The binder covers a largely helical patch of the bacterial LexA repressor DNA-binding domain-containing protein, where charged side chains lie beside threonines, prolines and an alanine. It is an antibody Fv with chains VH and VL. Nothing here is measured in the laboratory: structures and binding effects alike are computed predictions.

Target sequence: MAENLEKPGVPQPARQFTTKQGQYLAFIYNYTAINGRPPSEADMQRYFRTAPPNVHDMILRLDEGGWIERTPGQARSIRVLVPPEELPVLKA

Starting design: VH: EVQLVQSGAEVKKPGESLKISCKGSGYISDYDLFGWVRQMPGKGLEWMGYIIPFDSFTRYSEKFKVQVTISADKSISTAYLQWSSLKASDTAMYYCARATELNDDSLIYDVWGQGTLVTVSS VL: DIVMTQTPLSLSVTPGQPASISCRSSQSVVNSEGINYLHWYLQKPGQSPQLLIYEGSKRFSGVPDRFSGSGSGTDFTLKISRVEAEDVGVYYCMQNYQRPYTFGQGTKVEIK

The two are predicted to dock like this:
């Protein structure tokens, strides 16, 4: 048997995303699948019924956590990095 | 039931450091935020910033960004407000407050600590 | 910064009479869904602030129904239908629509 632990491997994630973060990730994924493009921050404000800074702060947190990639300053540039099978069911 | 208990009153001299605390009990959400609010003697309320202890995500009012450090220890549900060098103008009551996830998702401050009086005088 | 302007800054009320406090924001605090990010707090003498009204008009749990909030966008009003001795203190409006979050200057309510 190979000694896998002796080779450089992919690091384990340092942390898991929170319940709320998971809902944002699921929304971004599903919105993109349905509409063929990522949601804007305004789409997220509407869906989560919240204020602009709350959405923007959440996006920064998701980026810092390594669960999305985005181009700062560019609308609709968010891509989910979490495999779809690891995403929670999106709540209504 | 969420409660916030702050550390006791402080009497300090200019130039001294200080770290005050706000310990939450009954913490129920990864999204609970600890905000800090200053009230100078005889004055109104000023928002200083907040922290989300889960991932240490922090936002400051620009007015306070270089004056204080907000930090947290999620393992004990505690937020901190810290000065490296106090000034007489830092004399004030400091409140911590918790924002919760309500049905409206407005992140309002619905639970407040009792306040920590900081007096800085020579 | 969004400036929150309260009027009056001081109010002396006969017990049992109504009171009305105005709060005007320098910019709109309503989102695209019509939610007003304007909240009212009471700070009783010697106490921490306590939430009374959120989102302009919603009463927080345990707040008596003599307290009501109204308004939208930039102009908001807190009304106390019958002022009681326990209502004495400083009332603040607060917005959390845009950072920095800001409070009004406060309205001191006293019984005369």
């Amino acid at each position: 048997m190979a000694e896998n632990l002796e080779k450089p491997g992919v690091p384990q994630p340092a942390r898991q995303f929170t319940t709320k973060q998971g809902q944002y990730l699921a929304f971004i994924y599903n919105y993109t699948a349905i509409n063929g493009r990522p949601p804007s921050e305004a789409d997220m404000q509407r869906y989560f019924r919240t204020a602009p800074p709350n959405v923007h702060d959440m996006i920064l947190r998701l980026d810092e956590g390594g669960w999305i990639e985005r181009t700062p300053g560019q609308a609709r540039s968010i891509r989910v990095l979490v495999p779809p099978e690891e995403l929670p069911v999106l709540k209504a | 039931e969420v409660q916030l208990v702050q550390s006791g009153a402080e009497v300090k001299k200019p130039g001294e450091s200080l770290k005050i605390s706000c310990k939450g009990s009954g913490y129920i959400s990864d999204y609970d935020l600890f905000g800090w609010v200053r009230q100078m003697p005889g004055k109104g309320l000023e928002w200083m910033g907040y922290i989300i202890p889960f991932d240490s995500f922090t936002r400051y009012s620009e007015k306070f960004k270089v004056q204080v450090t907000i930090s947290a220890d999620k393992s004990i549900s505690t937020a901190y407000l810290q000065w490296s060098s106090l000034k007489a103008s830092d004399t004030a009551m400091y409140y911590c407050a918790r924002a919760t996830e309500l049905n409206d998702d407005s992140l309002i401050y619905d639970v407040w600590g009792q306040g920590t009086l900081v007096t800085v005088s020579s | 910064d969004i400036v929150m302007t309260q009027t009056p800054l001081s109010l002396s009320v006969t017990p049992g009479q109504p009171a009305s406090i105005s709060c005007r924001s320098s910019q709109s605090v309503v989102n695209s869904e019509g939610i007003n990010y304007l909240h009212w707090y009471l700070q009783k003498p010697g106490q921490s602030p306590q939430l009374l009204i959120y989102e302009g008009s919603k009463r927080f749990s345990g707040v008596p129904d003599r307290f009501s909030g109204s308004g939208s966008g930039t102009d908001f009003t807190l009304k106390i239908s019958r002022v009681e001795a326990e209502d004495v203190g400083v009332y603040y409006c607060m917005q959390n629509y845009q950072r920095p979050y800001t409070f009004g200057q406060g309205t001191k309510v006293e019984i005369k």

Numbering runs sequentially along each chain. Binder residues carry VH or VL, and all other numbered residues are the target's. Each trial alters the current lead, the best design so far, and is compared with it.

Trial 1. VL Tyr37, in CDR-L1, packs against Thr50 and Ala51 and hydrogen-bonds to the backbone of Arg49 and Ala51. After VL Tyr37Phe, does binding go down?

Prediction: No, it goes up sharply, and this becomes the current lead. Phenylalanine keeps the packing without the hydrogen bonds, which perhaps do not repay the cost of stripping water from the hydroxyl.

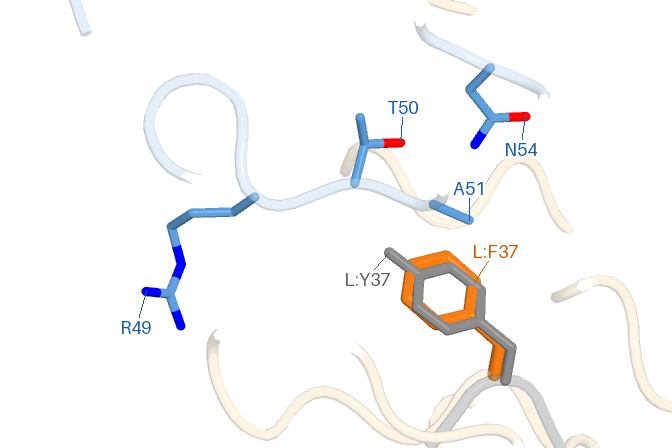
VL Tyr37Phe, with the old side chain gray, the new one orange, and target residues Arg49, Thr50, Ala51 and Asn54 blue. In every panel, a dashed line is a polar contact in that particular model; the text goes by what most predictions agree on, which may be fewer bonds.

Trial 2. VL Arg99, in CDR-L3, forms a salt bridge with Asp57. How would you describe the impact of VL Arg99Leu on binding?

Prediction: Negative, most likely, so the change is dropped. Leucine rests against Pro53, which apparently does not make up for leaving Asp57 altogether.

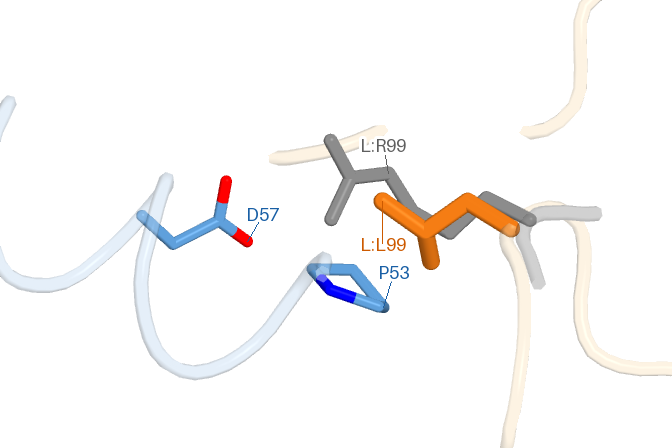
VL Arg99Leu beside Pro53 and Asp57.

Trial 3. VH Ile52, in CDR-H2, lies against Arg61, while VL Arg99 pairs with Asp57. Could VH Ile52Phe + VL Arg99Trp boost binding?

Prediction: Yes, it likely does, and both changes are kept. Phenylalanine stays on Arg61, and tryptophan spreads over Pro53, His56 and Asp57. Broader packing may explain the gain, though neither change can be credited alone.

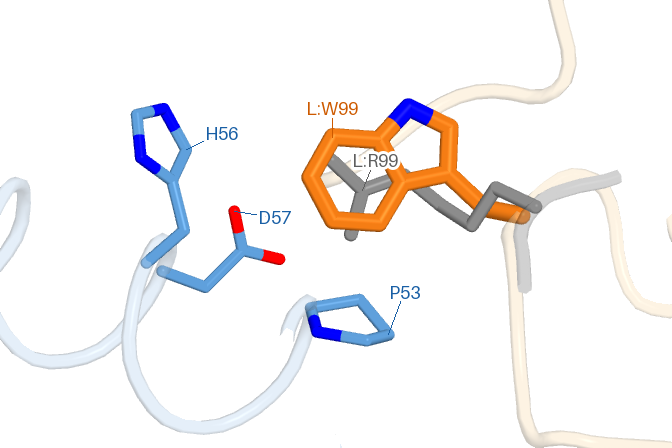
VL Arg99Trp with Pro53, His56 and Asp57.

Trial 4. VH Asp55, in CDR-H2, hydrogen-bonds to Arg15 and Gln21 and forms a salt bridge with Arg61. VH Tyr109, in CDR-H3, has no lasting target contact. Suppose VH Asp55Tyr + VH Tyr109Phe were present: would the binder be poorer?

Prediction: Yes, much poorer, and the current lead stands. No reliable bound arrangement emerges. Tyrosine may crowd the aspartate's polar site, or the other change may disturb CDR-H3.

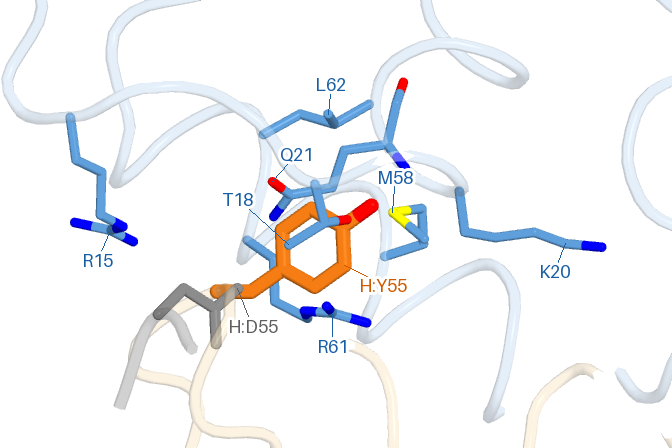
VH Asp55Tyr overlaid on the current lead's pose, near Arg15, Gln21 and Arg61.

Trial 5. VH Asp30, in CDR-H1, touches Thr18 and hydrogen-bonds to Thr19, while VL Ile35, in CDR-L1, leans on Arg49. Does binding fall after VH Asp30Phe + VL Ile35Thr?

Prediction: Yes, steeply, so neither is kept. The binder's placement becomes uncertain. Lost hydrogen bonds or thinner packing against Arg49 could be responsible.

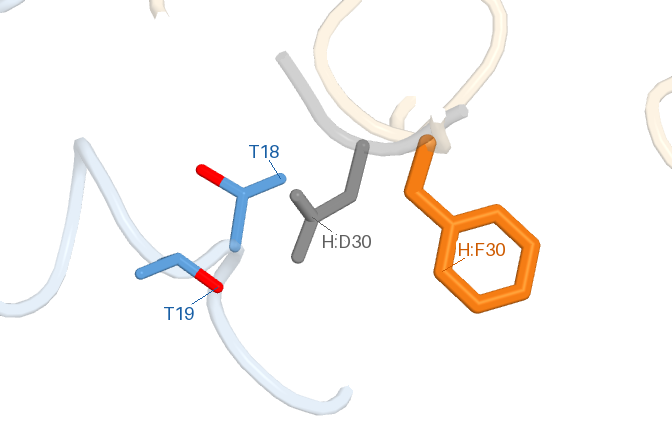
VH Asp30Phe overlaid on the current lead's pose, beside Thr18 and Thr19.

Trial 6. VH Phe52 rests on Arg61. What impact does VH Phe52Glu have on binding?

Prediction: Strongly negative, most likely, so phenylalanine stays. The complex cannot be modelled with confidence. Although glutamate offers arginine an opposite charge, this spot seems to need a nonpolar surface for packing.

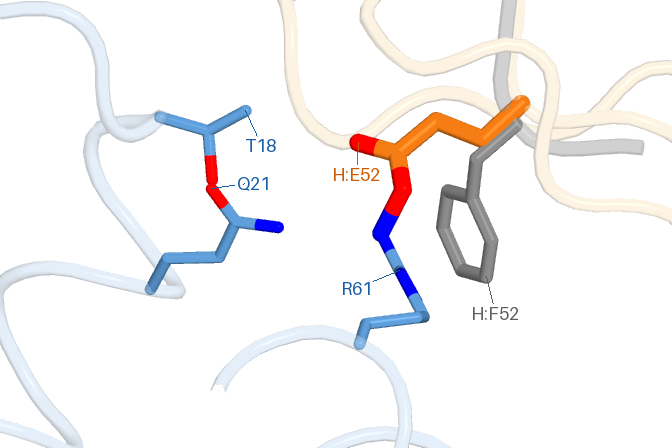
VH Phe52Glu with Thr18, Gln21 and Arg61.

Trial 7. In CDR-H2, VH Phe52 contacts Arg61 and VH Arg59 forms a salt bridge with Asp57. Could VH Phe52His + VH Arg59Gly strengthen binding?

Prediction: No, it likely weakens it greatly, and the pair is dropped. There is no dependable pose to inspect. Histidine is smaller and more polar, and glycine cannot make the salt bridge, so either might hurt.

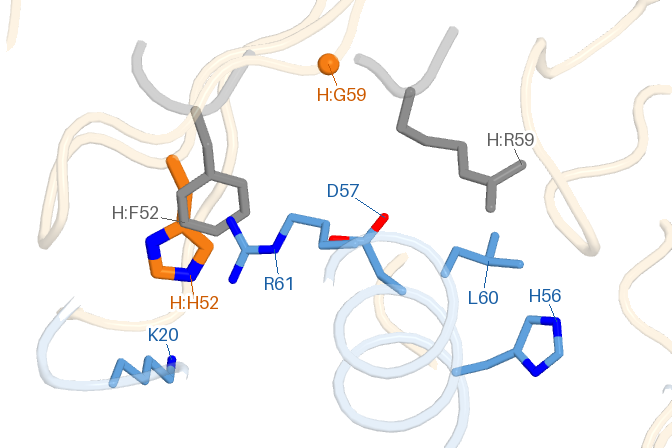
VH Phe52His + VH Arg59Gly near Asp57, Leu60 and Arg61.

Trial 8. VH Leu107, in CDR-H3, packs against Asn54. Suppose VH Leu107Ser were present: would binding suffer?

Prediction: Yes, severely, so leucine remains. Serine only grazes Asn54, suggesting that it is too short or too polar to fill this space.

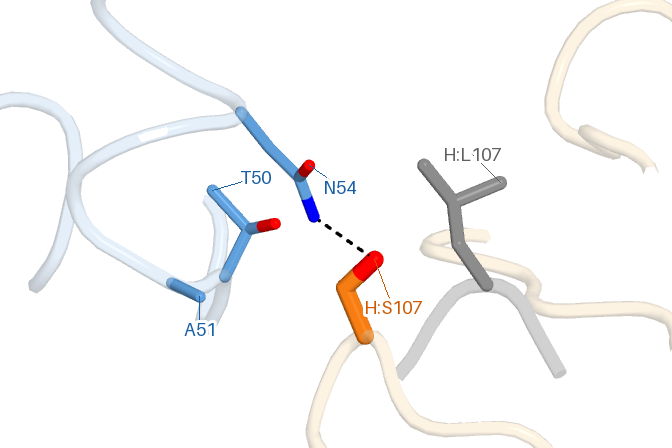
VH Leu107Ser with Thr50, Ala51 and Asn54.

Trial 9. VH Phe57, in CDR-H2, lies across Asp57, Leu60 and Arg61, and VH Arg59 pairs with Asp57. After VH Phe57Arg + VH Arg59Asn, does binding go down?

Prediction: Yes, a long way, leaving the current lead in place. No trustworthy pose results. Plausible causes are the lost ring, the lost salt bridge and a new positive charge near Arg61.

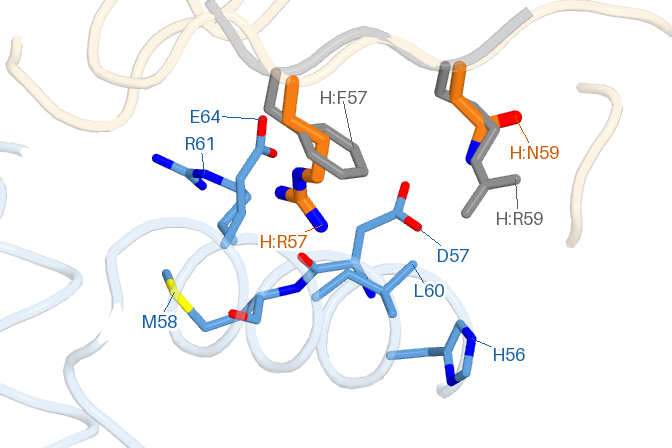
VH Phe57Arg + VH Arg59Asn overlaid on the current lead's pose, near Asp57, Leu60 and Arg61.

Trial 10. VH Phe57 covers Asp57, Leu60 and Arg61, while VL Ile35 meets Arg49. How would you describe the effect of VH Phe57Tyr + VL Ile35Arg?

Prediction: Very negative, most likely, and both are discarded. The binding geometry is unresolved. Arginine may repel Arg49, or the added hydroxyl may fit poorly against the helix.

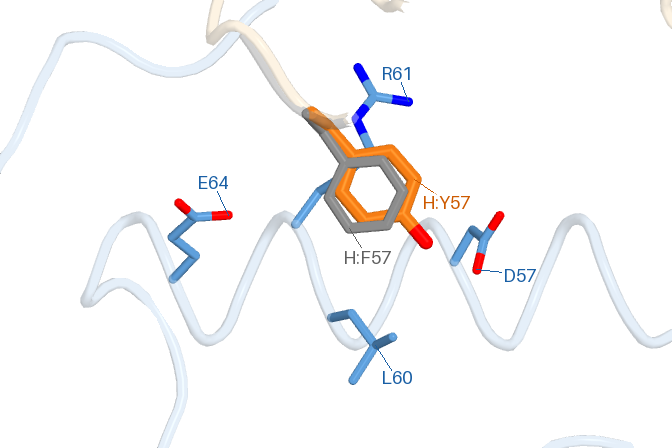
VH Phe57Tyr overlaid on the current lead's pose, near Asp57, Leu60 and Arg61.

Trial 11. VH Tyr31, in CDR-H1, sits against Thr19 and Lys20. Could VH Tyr31Asp boost binding?

Prediction: Yes, it likely does, and the change joins the current lead. Aspartate touches Thr18 and Lys20, hydrogen-bonding to Thr18 and the backbone of Thr19 and Lys20. It probably suits the start of this helix, where backbone NH groups lack partners. Elsewhere, VH Tyr50 gains a hydrogen bond to Arg61, while VH Asp55 loses its salt bridge.

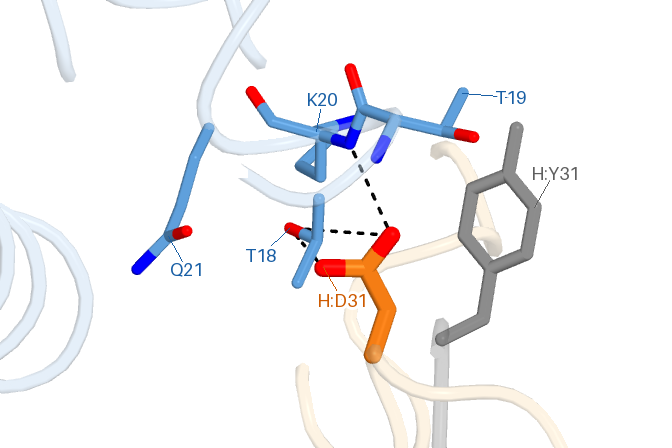
VH Tyr31Asp with Thr18, Thr19, Lys20 and Gln21.

Trial 12. VH Asp105, in CDR-H3, only brushes Arg49. Suppose VH Asp105Phe were present: would the binder be poorer?

Prediction: No, about as good, and the current lead stands. The ring finds no stable partner, so this position probably contributes little.

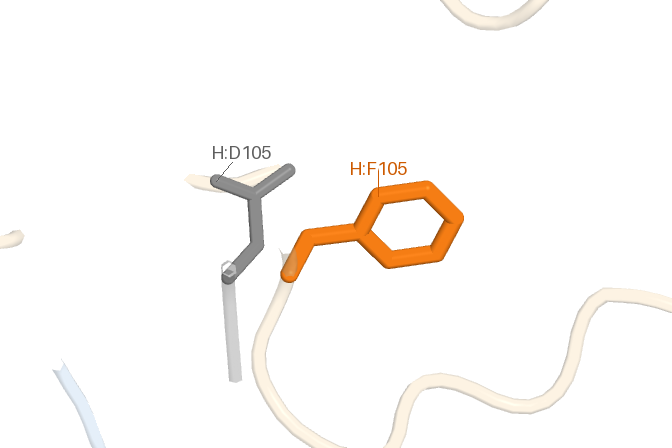
VH Asp105Phe, with no target residue near enough to draw.

Trial 13. VH Asp30 touches Thr18, and VH Tyr50, in CDR-H2, hydrogen-bonds to Asp57 and Arg61. Does binding drop after VH Asp30Tyr + VH Tyr50Arg?

Prediction: No, it stays about level, and neither is adopted. The new tyrosine still touches Thr18, and arginine forms a salt bridge with Asp57. Losses elsewhere, including a salt bridge between VH Glu101 and Arg61, may offset that gain.

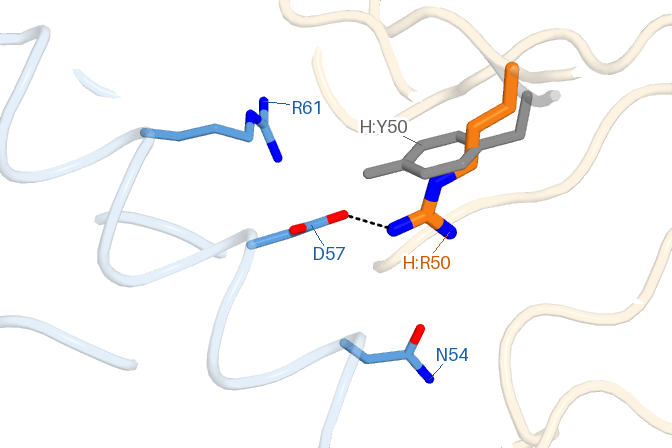
VH Tyr50Arg with Asn54, Asp57 and Arg61.

Trial 14. VH Ile108, in CDR-H3, makes no consistent target contact, while VL Asn31, in CDR-L1, hydrogen-bonds to the Thr50 backbone. What is the impact of VH Ile108Pro + VL Asn31Ser?

Prediction: Negligible, most likely, so the pair is set aside. Neither new residue holds the target, and VH Leu107 loses its packing with Asn54. A new hydrogen bond from VH Ser106 to Thr50 may compensate.

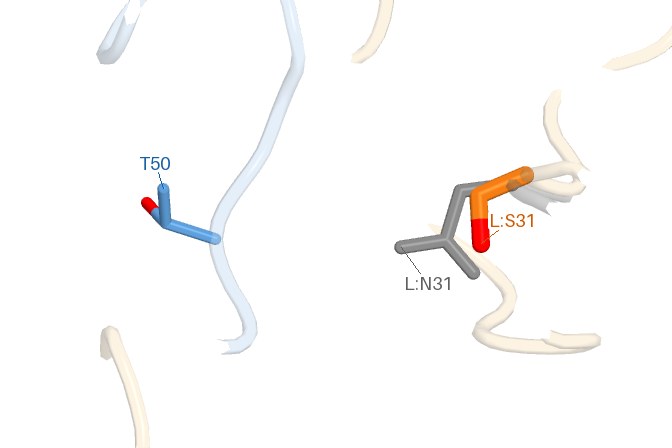
VL Asn31Ser beside Thr50.

Trial 15. VH Glu101, in CDR-H3, packs against Lys20 and Met58, hydrogen-bonds through its backbone to Lys20, and pairs with Arg61. Could VH Glu101Gln improve binding?

Prediction: No, binding likely stays level, and glutamate is retained. Glutamine keeps only the Lys20 packing, which suggests that the salt bridge adds little overall.

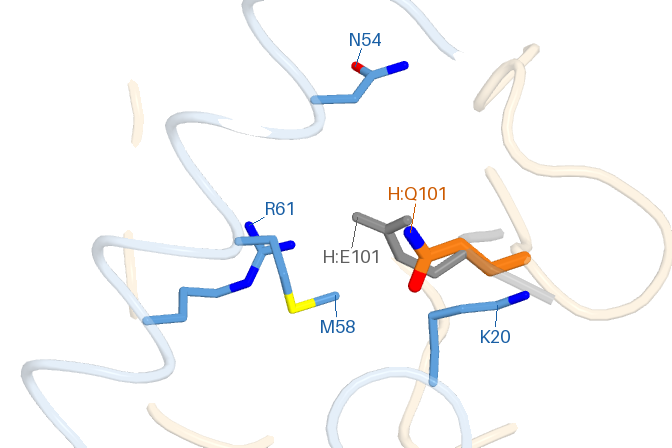
VH Glu101Gln with Lys20, Met58 and Arg61.

Trial 16. VH Tyr50 hydrogen-bonds to Asp57 and Arg61, and VH Asp55 sits near the similarly charged Glu64. Suppose VH Tyr50Arg + VH Asp55Ser were present: would binding be weaker?

Prediction: No, about the same, and the current lead holds. Serine hydrogen-bonds to Glu64 and arginine forms a salt bridge with Asp57, but repulsion from nearby Arg61 may cancel the benefit.

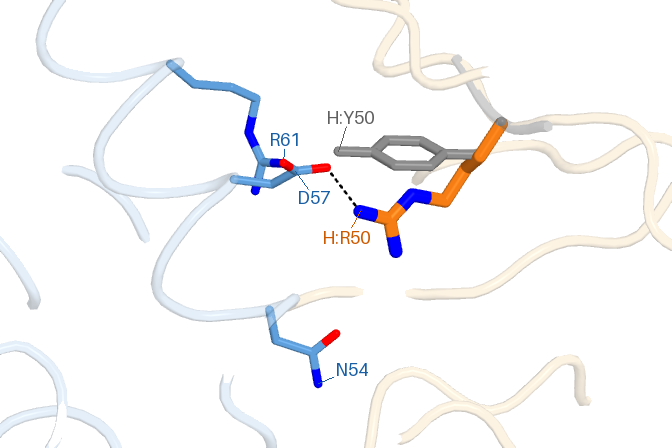
VH Tyr50Arg near Asn54, Asp57 and Arg61.

Trial 17. VH Phe52 rests on Arg61, and VL Trp99 on Pro53 and Asp57. After VH Phe52Tyr + VL Trp99Asn, does binding go down?

Prediction: No, it goes up instead, and both changes are kept. Tyrosine stays on Arg61, while asparagine merely skims Pro53 and Asp57. Arg61 regains its salt bridge with VH Asp55 but loses its bonds to VH Tyr50 and VH Glu101. These exchanges do not clearly explain the gain, and neither change is tested alone.

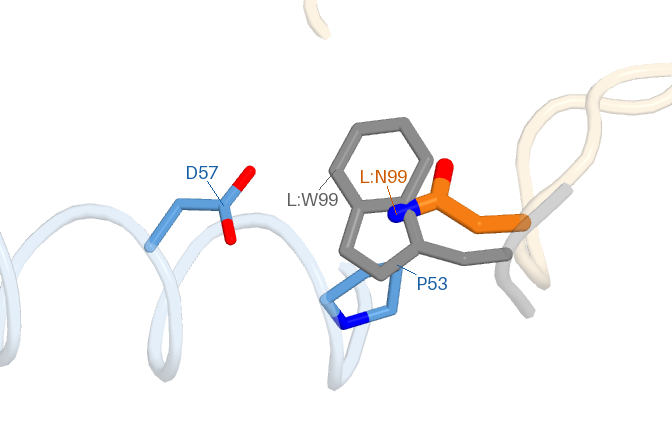
VL Trp99Asn beside Pro53 and Asp57.

The best design overall comes from trial 17 and is predicted to bind far better than the start, from which it differs by VH Tyr31Asp + VH Ile52Tyr + VL Tyr37Phe + VL Arg99Asn. Its interface is modelled with confidence.

Final design: VH: EVQLVQSGAEVKKPGESLKISCKGSGYISDDDLFGWVRQMPGKGLEWMGYIYPFDSFTRYSEKFKVQVTISADKSISTAYLQWSSLKASDTAMYYCARATELNDDSLIYDVWGQGTLVTVSS VL: DIVMTQTPLSLSVTPGQPASISCRSSQSVVNSEGINFLHWYLQKPGQSPQLLIYEGSKRFSGVPDRFSGSGSGTDFTLKISRVEAEDVGVYYCMQNYQNPYTFGQGTKVEIK

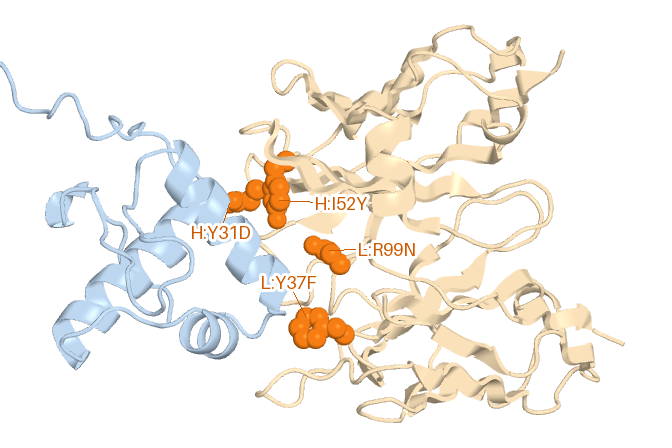
The final complex, with the target pale blue, the binder pale orange, and side chains that differ from the start as orange spheres.

Against this target, the predictions favor phenylalanine over tyrosine at VL 37, against Thr50 and Ala51, and aspartate at VH 31 to accept hydrogen bonds from Thr18 through Lys20. They also favor leucine over serine at VH 107, beside Asn54, and phenylalanine or tyrosine at VH 52, against Arg61, although both rings arrive alongside changes at VL 99. That position need not form a salt bridge, but leucine there fares worse than arginine.

Paired changes suggest, less firmly, keeping VH Phe57 across the helix, VH Arg59 on Asp57 and VL Ile35 against Arg49, and avoiding bulk at VH 55. The changes tried at VH 50, VH 101, VH 105, VH 108 and VL 31 leave predicted binding about level. Above all, the predictions favor preserving nonpolar packing and avoiding polar replacements such as glutamate at VH 52 or serine at VH 107, even where the target residue opposite is itself charged or polar.